The target is a NIPSNAP domain-containing protein from Phenylobacterium.

Target sequence: MYDYFELTTGREAGAVQSVARGLAVAPVAPAAVFAPLLGYPSNTVLALFPALEAEAALAVTRAPGVTSALRTRLSPTARPAPGAAPAPGGIYVHNWFNIDAGAVEEFVALSVEAWPDFEARFDARIFGLFLAEESEPDRSQGARRLLLMTRYGDLGVWQASRDPTTDAMKIFARRRELTRVSLARSCVLLP

Starting minibinder sequence: GISPENLNLEEFEKFKDKVNETYFEPFFNGKKISEETKKKAKESFEIVEKLAFKFIKEFEEEVKK

Folding the sequences together gives this model.
Amino acid sequence: MYDYFELTTGREAGAVQSVARGLAVAPVAPAAVFAPLLGYPSNTVLALFPALEAEAALAVTRAPGVTSALRTRLSPTARPAPGAAPAPGGIYVHNWFNIDAGAVEEFVALSVEAWPDFEARFDARIFGLFLAEESEPDRSQGARRLLLMTRYGDLGVWQASRDPTTDAMKIFARRRELTRVSLARSCVLLP
Amino acid sequence: GISPENLNLEEFEKFKDKVNETYFEPFFNGKKISEETKKKAKESFEIVEKLAFKFIKEFEEEVKK
């Protein structure tokens, strides 16, 4: 189990770095902290923590320099394995999928089926596919959300991977049929 | 003149926001775009990436202190 935070900072220069530095020395260490690249507002910090107790989670949302926060409880699916760490370098894409609630198992299975060919063709590695805790809007709409975190060698590799002519993309096309809405945004892992 | 590679952090963040609005949103949100626009988007993304890694390296050096 993990807690994923989308944090908003002030707009002054260095605000993101200041928040990220504070998170790095938090009483409970984050599994990963990301600075925004493309798709996010520049005053964003993404952070992945092991599942936190309420007081520790609140402390993250109230960390110095944080002006607002969204916390999402995540359960890993096929990846990451317990204790796995995201590889340094490259860029990360955080891709949210909104899908029919009954499609979760099929969505995961299709993803796992596609990953070997995808990772062999591109300088890309799936870090994790996470199932978000069901929210009240999710329940009322018969939906679930998944977060896919993928490392790419660079933005150019990500652009190339969007080409529909590959065999992996046939499997992803079937996965897309299960998807109501998706949103992919890029960031960089901080050391 | 000002080169993109010489931007300070504030200037870089503004440049990144402009690249995001001009190229990223159309490119990655399923719109059909010309080959010329794809090439310009790629060039802009490379500049953004280079600067991002520069500032990450500066951050890494500060954390080591």

Every structure and every effect on binding described here is computed, and none has been measured.

What happens when the starting binder, our first parent, takes F28Y, F45V and F53S together? F28 rests against target W158 and R162, F45 against target L38, L155 and Q159, and F53 against target G90.

Prediction: The modelled interaction gets weaker, and the parent is kept. The design cannot be placed reliably on the target, so its contacts are unknown. Removing two aromatic rings from the binder's second helix probably costs packing, but no single mutation can be blamed.

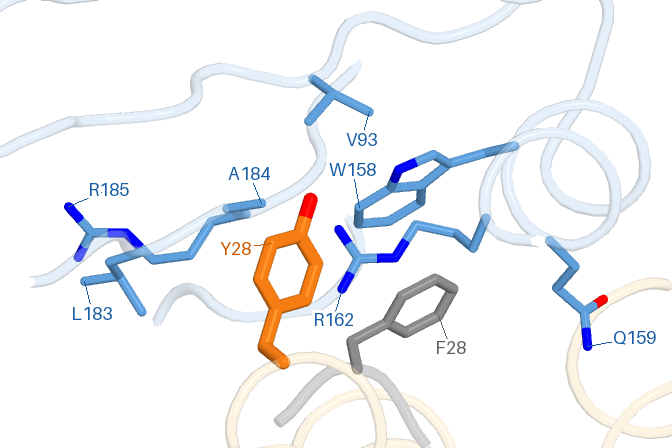
F28Y laid onto the parent's pose, with the old side chain in gray, the new one in orange and target residues, including W158 and R162, in blue. Only one of the repeated predictions is pictured each time, with dashes for its possible hydrogen bonds; the description keeps to bonds found in a majority of the models.

What if F28E alone puts a glutamate in the binder's first helix, replacing the ring that lies against target W158 and R162?

Prediction: Predicted affinity increases greatly, and this design becomes the parent. E28 forms a salt bridge with target R162, hydrogen-bonds to target N95 and touches target W158 and A184. Binder V19 and F24 gain packing contacts, while binder K16 and D17 lose hydrogen bonds. The likely gain comes from giving the arginine an oppositely charged partner.

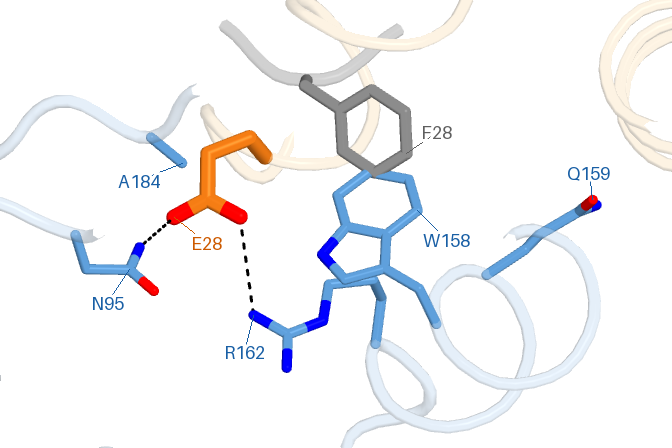
F28E beside target N95, W158, R162 and A184.

How does the charge reversal E49K fare? Binder E49, in the second helix, touches target I91, D154 and L155. It sits close to the negative charge of D154 and hydrogen-bonds to the backbone of L155.

Prediction: The modelled interaction gets much weaker, leaving no dependable pose, so E49 stays. Lysine might look like a natural partner for the aspartate, but it cannot accept a hydrogen bond from a backbone NH as glutamate can. That bond may matter more than the nearby repulsion.

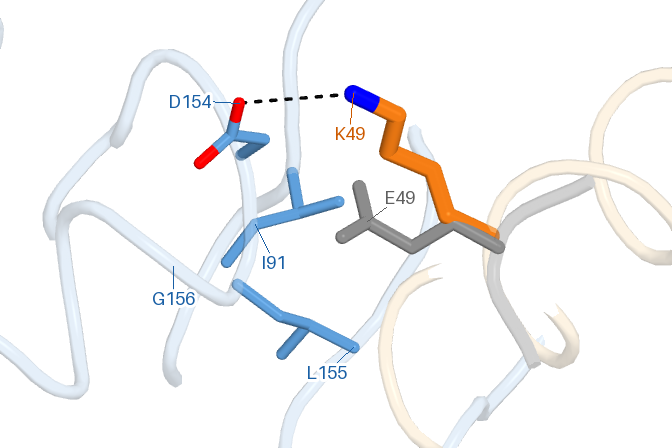
E49K with target I91, D154 and L155.

What comes of combining K16Q, F27K and K42L? In the parent, K16 leans on target L38, F27 lies against target W158 and Q159, and the backbone of K42 hydrogen-bonds to Q159.

Prediction: Predicted affinity decreases sharply, and the mutations are dropped. The binder shifts, with Q16 hydrogen-bonding to the backbone of target P36 and L37 and touching target S42. Binder L42 meets target Q159, but K27 finds no lasting partner. Binder V19 and N20 also leave target L38, so the new polar contacts may be a poor trade for lost packing.

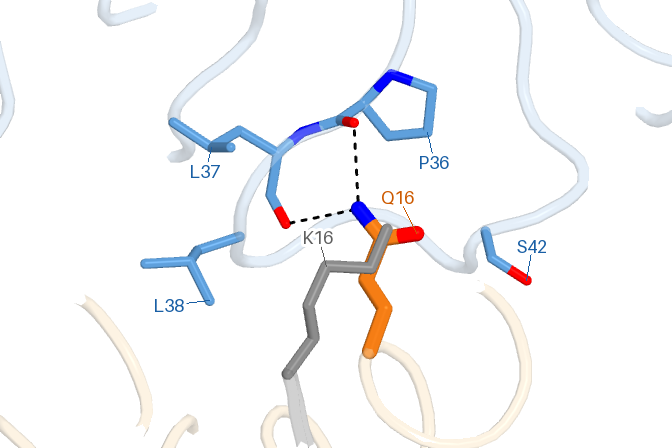
K16Q near target P36, L37, L38 and S42.

How does the parent respond to N20D, F27Y and F45K? N20 touches target L38 and hydrogen-bonds to the backbone of target G39. F27 and F45 both meet target W158 and Q159, and F45 also covers target L38 and L155.

Prediction: The modelled interaction gets far weaker, with no trustworthy placement, and the parent stands. Putting charges beside the target's leucines is plausibly costly, because charged groups resist giving up their surrounding water. The three effects cannot be separated here.

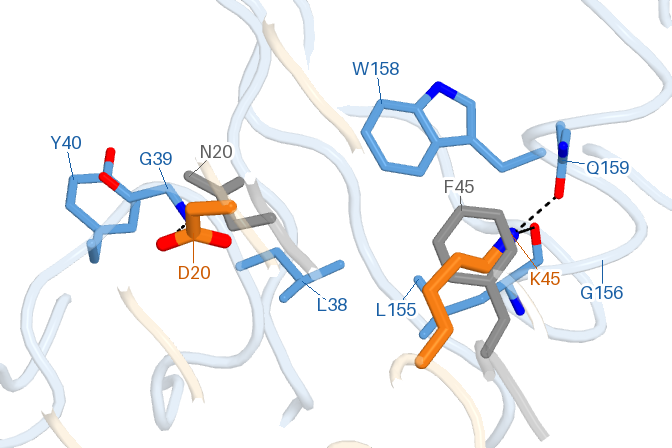
F45K and N20D among target L38, G39, L155 and W158.

What does K16Q do by itself? It swaps the first-helix lysine that rests on target L38 for a shorter, neutral side chain.

Prediction: There is a large decrease in predicted affinity, so K16 is retained. Q16 hydrogen-bonds to the backbone of target L37 but no longer lies against L38. Lysine's long hydrocarbon stem, its charge, or both seem to be worth more than the new bond.

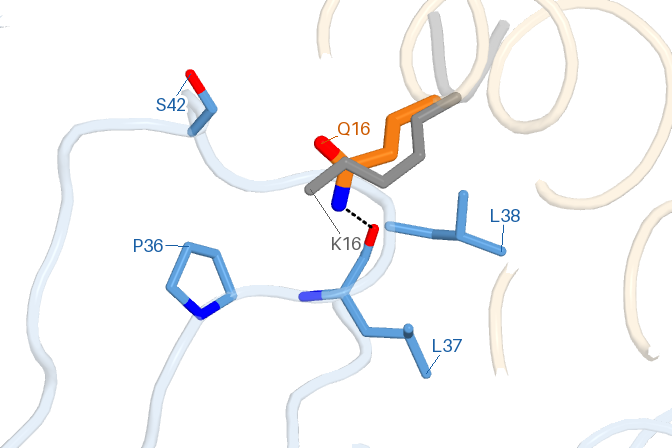
K16Q alongside target P36, L37, L38 and S42.

What is the effect of I56T, which places a smaller, more polar residue where the binder's isoleucine contacts target V188 and L190?

Prediction: Predicted affinity is essentially unchanged, and the parent keeps I56. In a shifted pose, T56 touches only target L190. Binder L9, E10 and K16 gain contacts while V19 and F24 lose some, and these changes may roughly cancel.

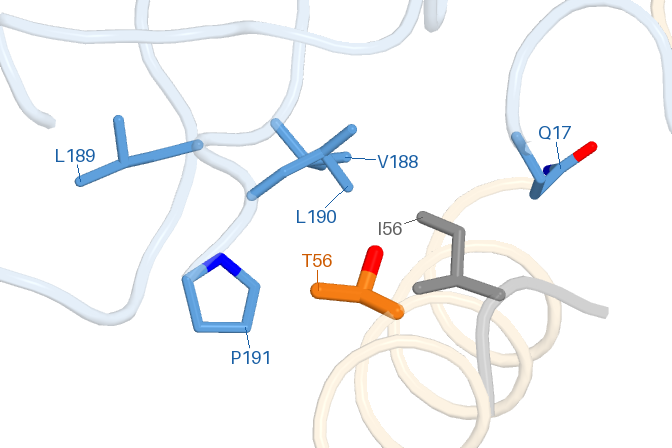
I56T with target V188, L190 and P191.

What follows from A41D, A52V and I56Y, all in the second helix? A41 only grazes target Q159, A52 just reaches target L37, and I56 sits against target V188 and L190.

Prediction: A much weaker modelled interaction results, and none of the mutations is kept. There is no reliable pose to inspect. All three side chains grow, so crowding is one possible cause, and the added charge at binder position 41 is another.

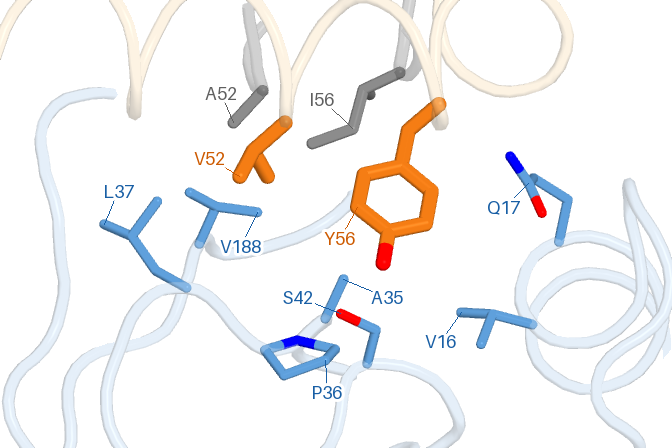
I56Y and A52V near target Q17, P36, L37 and V188.

Where do K16E, F24S and E28L lead? K16 touches target L38, and F24 spreads across target L38, L155, W158, A184, R185 and S186. E28 pairs with target R162 and also contacts target N95, W158 and A184.

Prediction: Predicted affinity decreases steeply, and the parent remains. With the binder's position unresolved, the cause is uncertain. The first helix gives up a broadly packed ring, a salt bridge and a positive charge at once, and any of these could contribute.

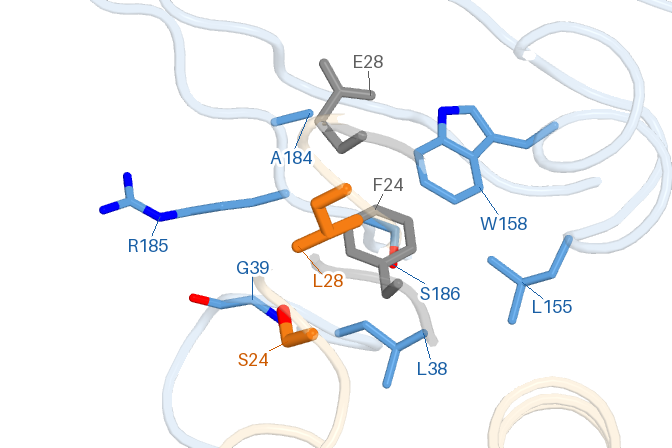
E28L and F24S with target L38, L155, W158 and A184.

What if I56T is joined by F59Y and E60A, near the end of the second helix? I56 contacts target V188 and L190, F59 lies against target A13, G14 and Q17, and E60 touches target P191.

Prediction: The modelled interaction gets stronger, and all three mutations join F28E in the new parent. The pose shifts, putting T56 on target V188 and A60 on target P191. Y59 settles against target Q17, A20, R21, L190 and P191 and hydrogen-bonds to the backbone of R21. Binder K16 and D17 gain hydrogen bonds to the target backbone, while V19 and F24 give up some packing. Since I56T alone makes little difference, the tyrosine's added hydrogen bond is an appealing explanation, but E60A or the combination could also be responsible.

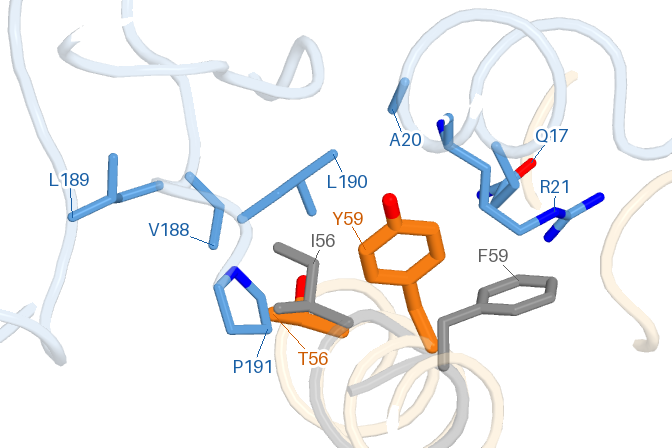
F59Y and I56T, with the old binder laid onto the new pose, beside target Q17, R21, V188 and L190.

How do E13D, K16E and F45I affect this parent? E13 touches target S42, and F45 rests on target L38. K16 now lies along target L37 and S42 and hydrogen-bonds to the backbone of target P36.

Prediction: Predicted affinity decreases greatly, no convincing pose emerges, and the design is set aside. Glutamate cannot donate a hydrogen bond as lysine does, and the smaller residues at binder positions 13 and 45 may fall short of their partners. Which loss matters most is unclear.

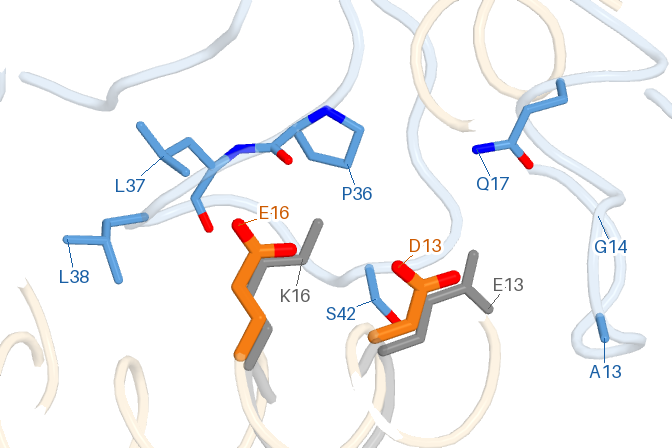
K16E and E13D laid onto the parent's pose, near target P36, L37 and S42.

What about K42L alone? In the current parent, this second-helix lysine makes no consistent contact with the target.

Prediction: The modelled interaction gets weaker, so K42 stays. L42 merely brushes target Q159, and binder Y59 loses its contact with target A20. These small changes do not clearly explain the result.

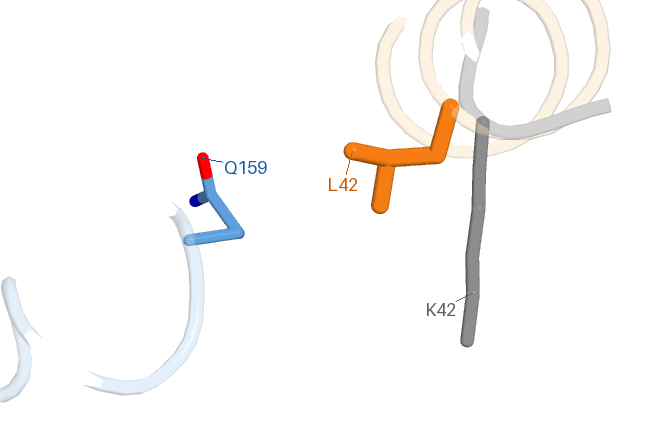
K42L beside target Q159.

What does S3P do? This serine lies in a loop near the binder's N terminus and has no regular partner on the target.

Prediction: Predicted affinity holds about level, and the mutation is not carried forward. P3 has no lasting target contact either. Proline restricts the backbone, but this loop appears to tolerate it.

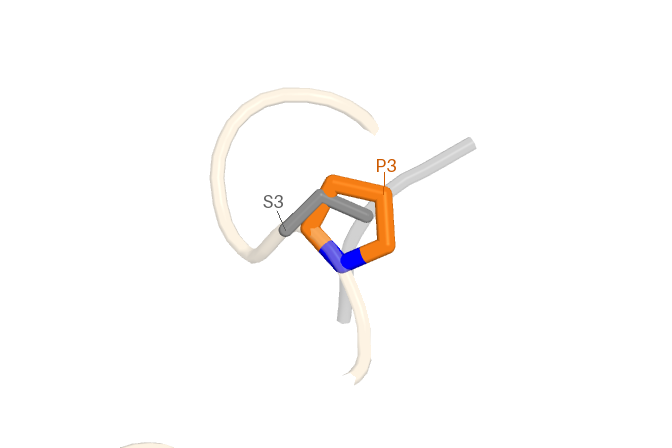
S3P, with no target residue close enough to be drawn.

What happens with F53K, which puts a flexible, charged side chain in place of the binder ring resting on target G90 and I91?

Prediction: The modelled interaction gets much weaker, and F53 is kept. K53 fails to settle on the target. Binder K16 and D17 lose contacts with target S42, although K16 and V19 pick up target L38. The glycine and isoleucine probably offer a surface better suited to a flat, nonpolar ring.

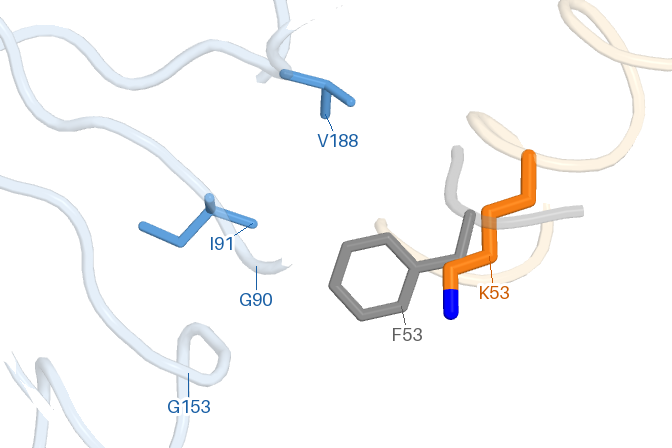
F53K with target G90, I91, G153 and V188.

How does E28L fare on its own? It exchanges the binder glutamate that forms a salt bridge with target R162 for a hydrophobic residue.

Prediction: Predicted affinity decreases by a wide margin, so E28 remains. L28 nestles against target W158 and A184, but the salt bridge is gone, as are several binder contacts with target S42. Both leucine and phenylalanine fall far behind glutamate here, which suggests that charge pairing counts for more than nonpolar packing.

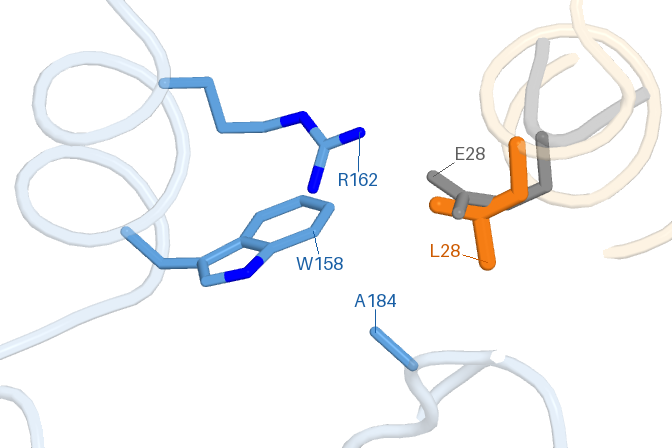
E28L beside target W158, R162 and A184.

What does E49K do in a parent that now carries T56, Y59 and A60? Binder E49 still touches target D154 and L155, lying near the aspartate's charge and hydrogen-bonding to the leucine's backbone.

Prediction: Once again the modelled interaction gets far weaker, the binder has no well-defined placement, and the parent is kept. The same outcome in two backgrounds supports a role for the backbone hydrogen bond, and shows that neighbouring charges alone can be a poor guide.

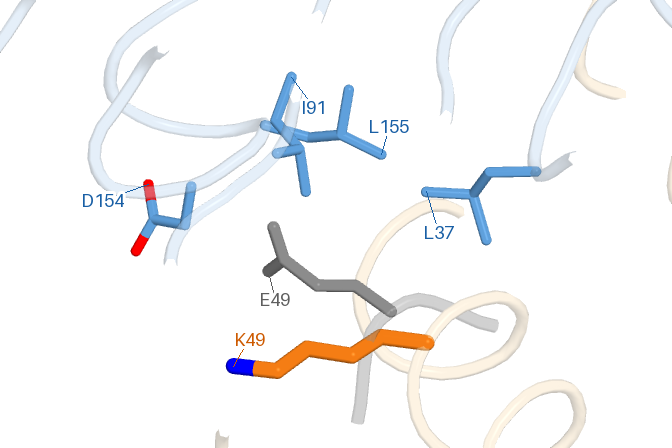
E49K near target L37, I91, D154 and L155.

The best design overall carries F28E, I56T, F59Y and E60A. Its predicted affinity is far higher than that of the starting binder, and its interface is modelled with confidence.

Final sequence: GISPENLNLEEFEKFKDKVNETYFEPFENGKKISEETKKKAKESFEIVEKLAFKFTKEYAEEVKK

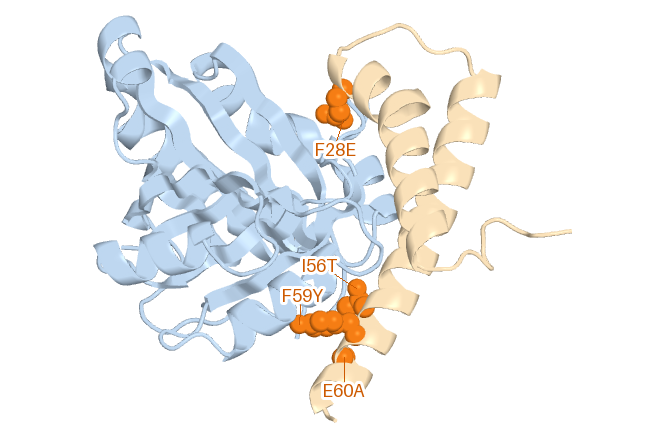
The whole final complex, with the target in pale blue, the binder in pale orange and the side chains that differ from the start as orange spheres.

Against this target, the predictions favor a binder with nonpolar packing around target L37 and L38, flanked by well-placed polar groups. Single mutations give the clearest support for four binder residues: glutamate at 28 to pair with target R162, glutamate at 49 to reach the backbone of target L155, lysine at 16 beside target P36 to L38, and phenylalanine at 53 to cover target G90 and I91.

Evidence from combined mutations is less direct. It favors keeping the binder's F24 and F45 rings on target L38, and neutral N20 by the backbone of target G39 and Y40. It also favors binder Y59 between target R21 and P191, accompanied by T56 and A60. Binder position 56 accepts isoleucine or threonine about equally.

The predictions argue against a hydrophobic residue at binder position 28, lysine at 49 or 53, glutamine at 16 and leucine at 42. More tentatively, they discourage shrinking the rings at 24 and 45, adding charge at 20 and 45, or enlarging 41, 52 and 56 together.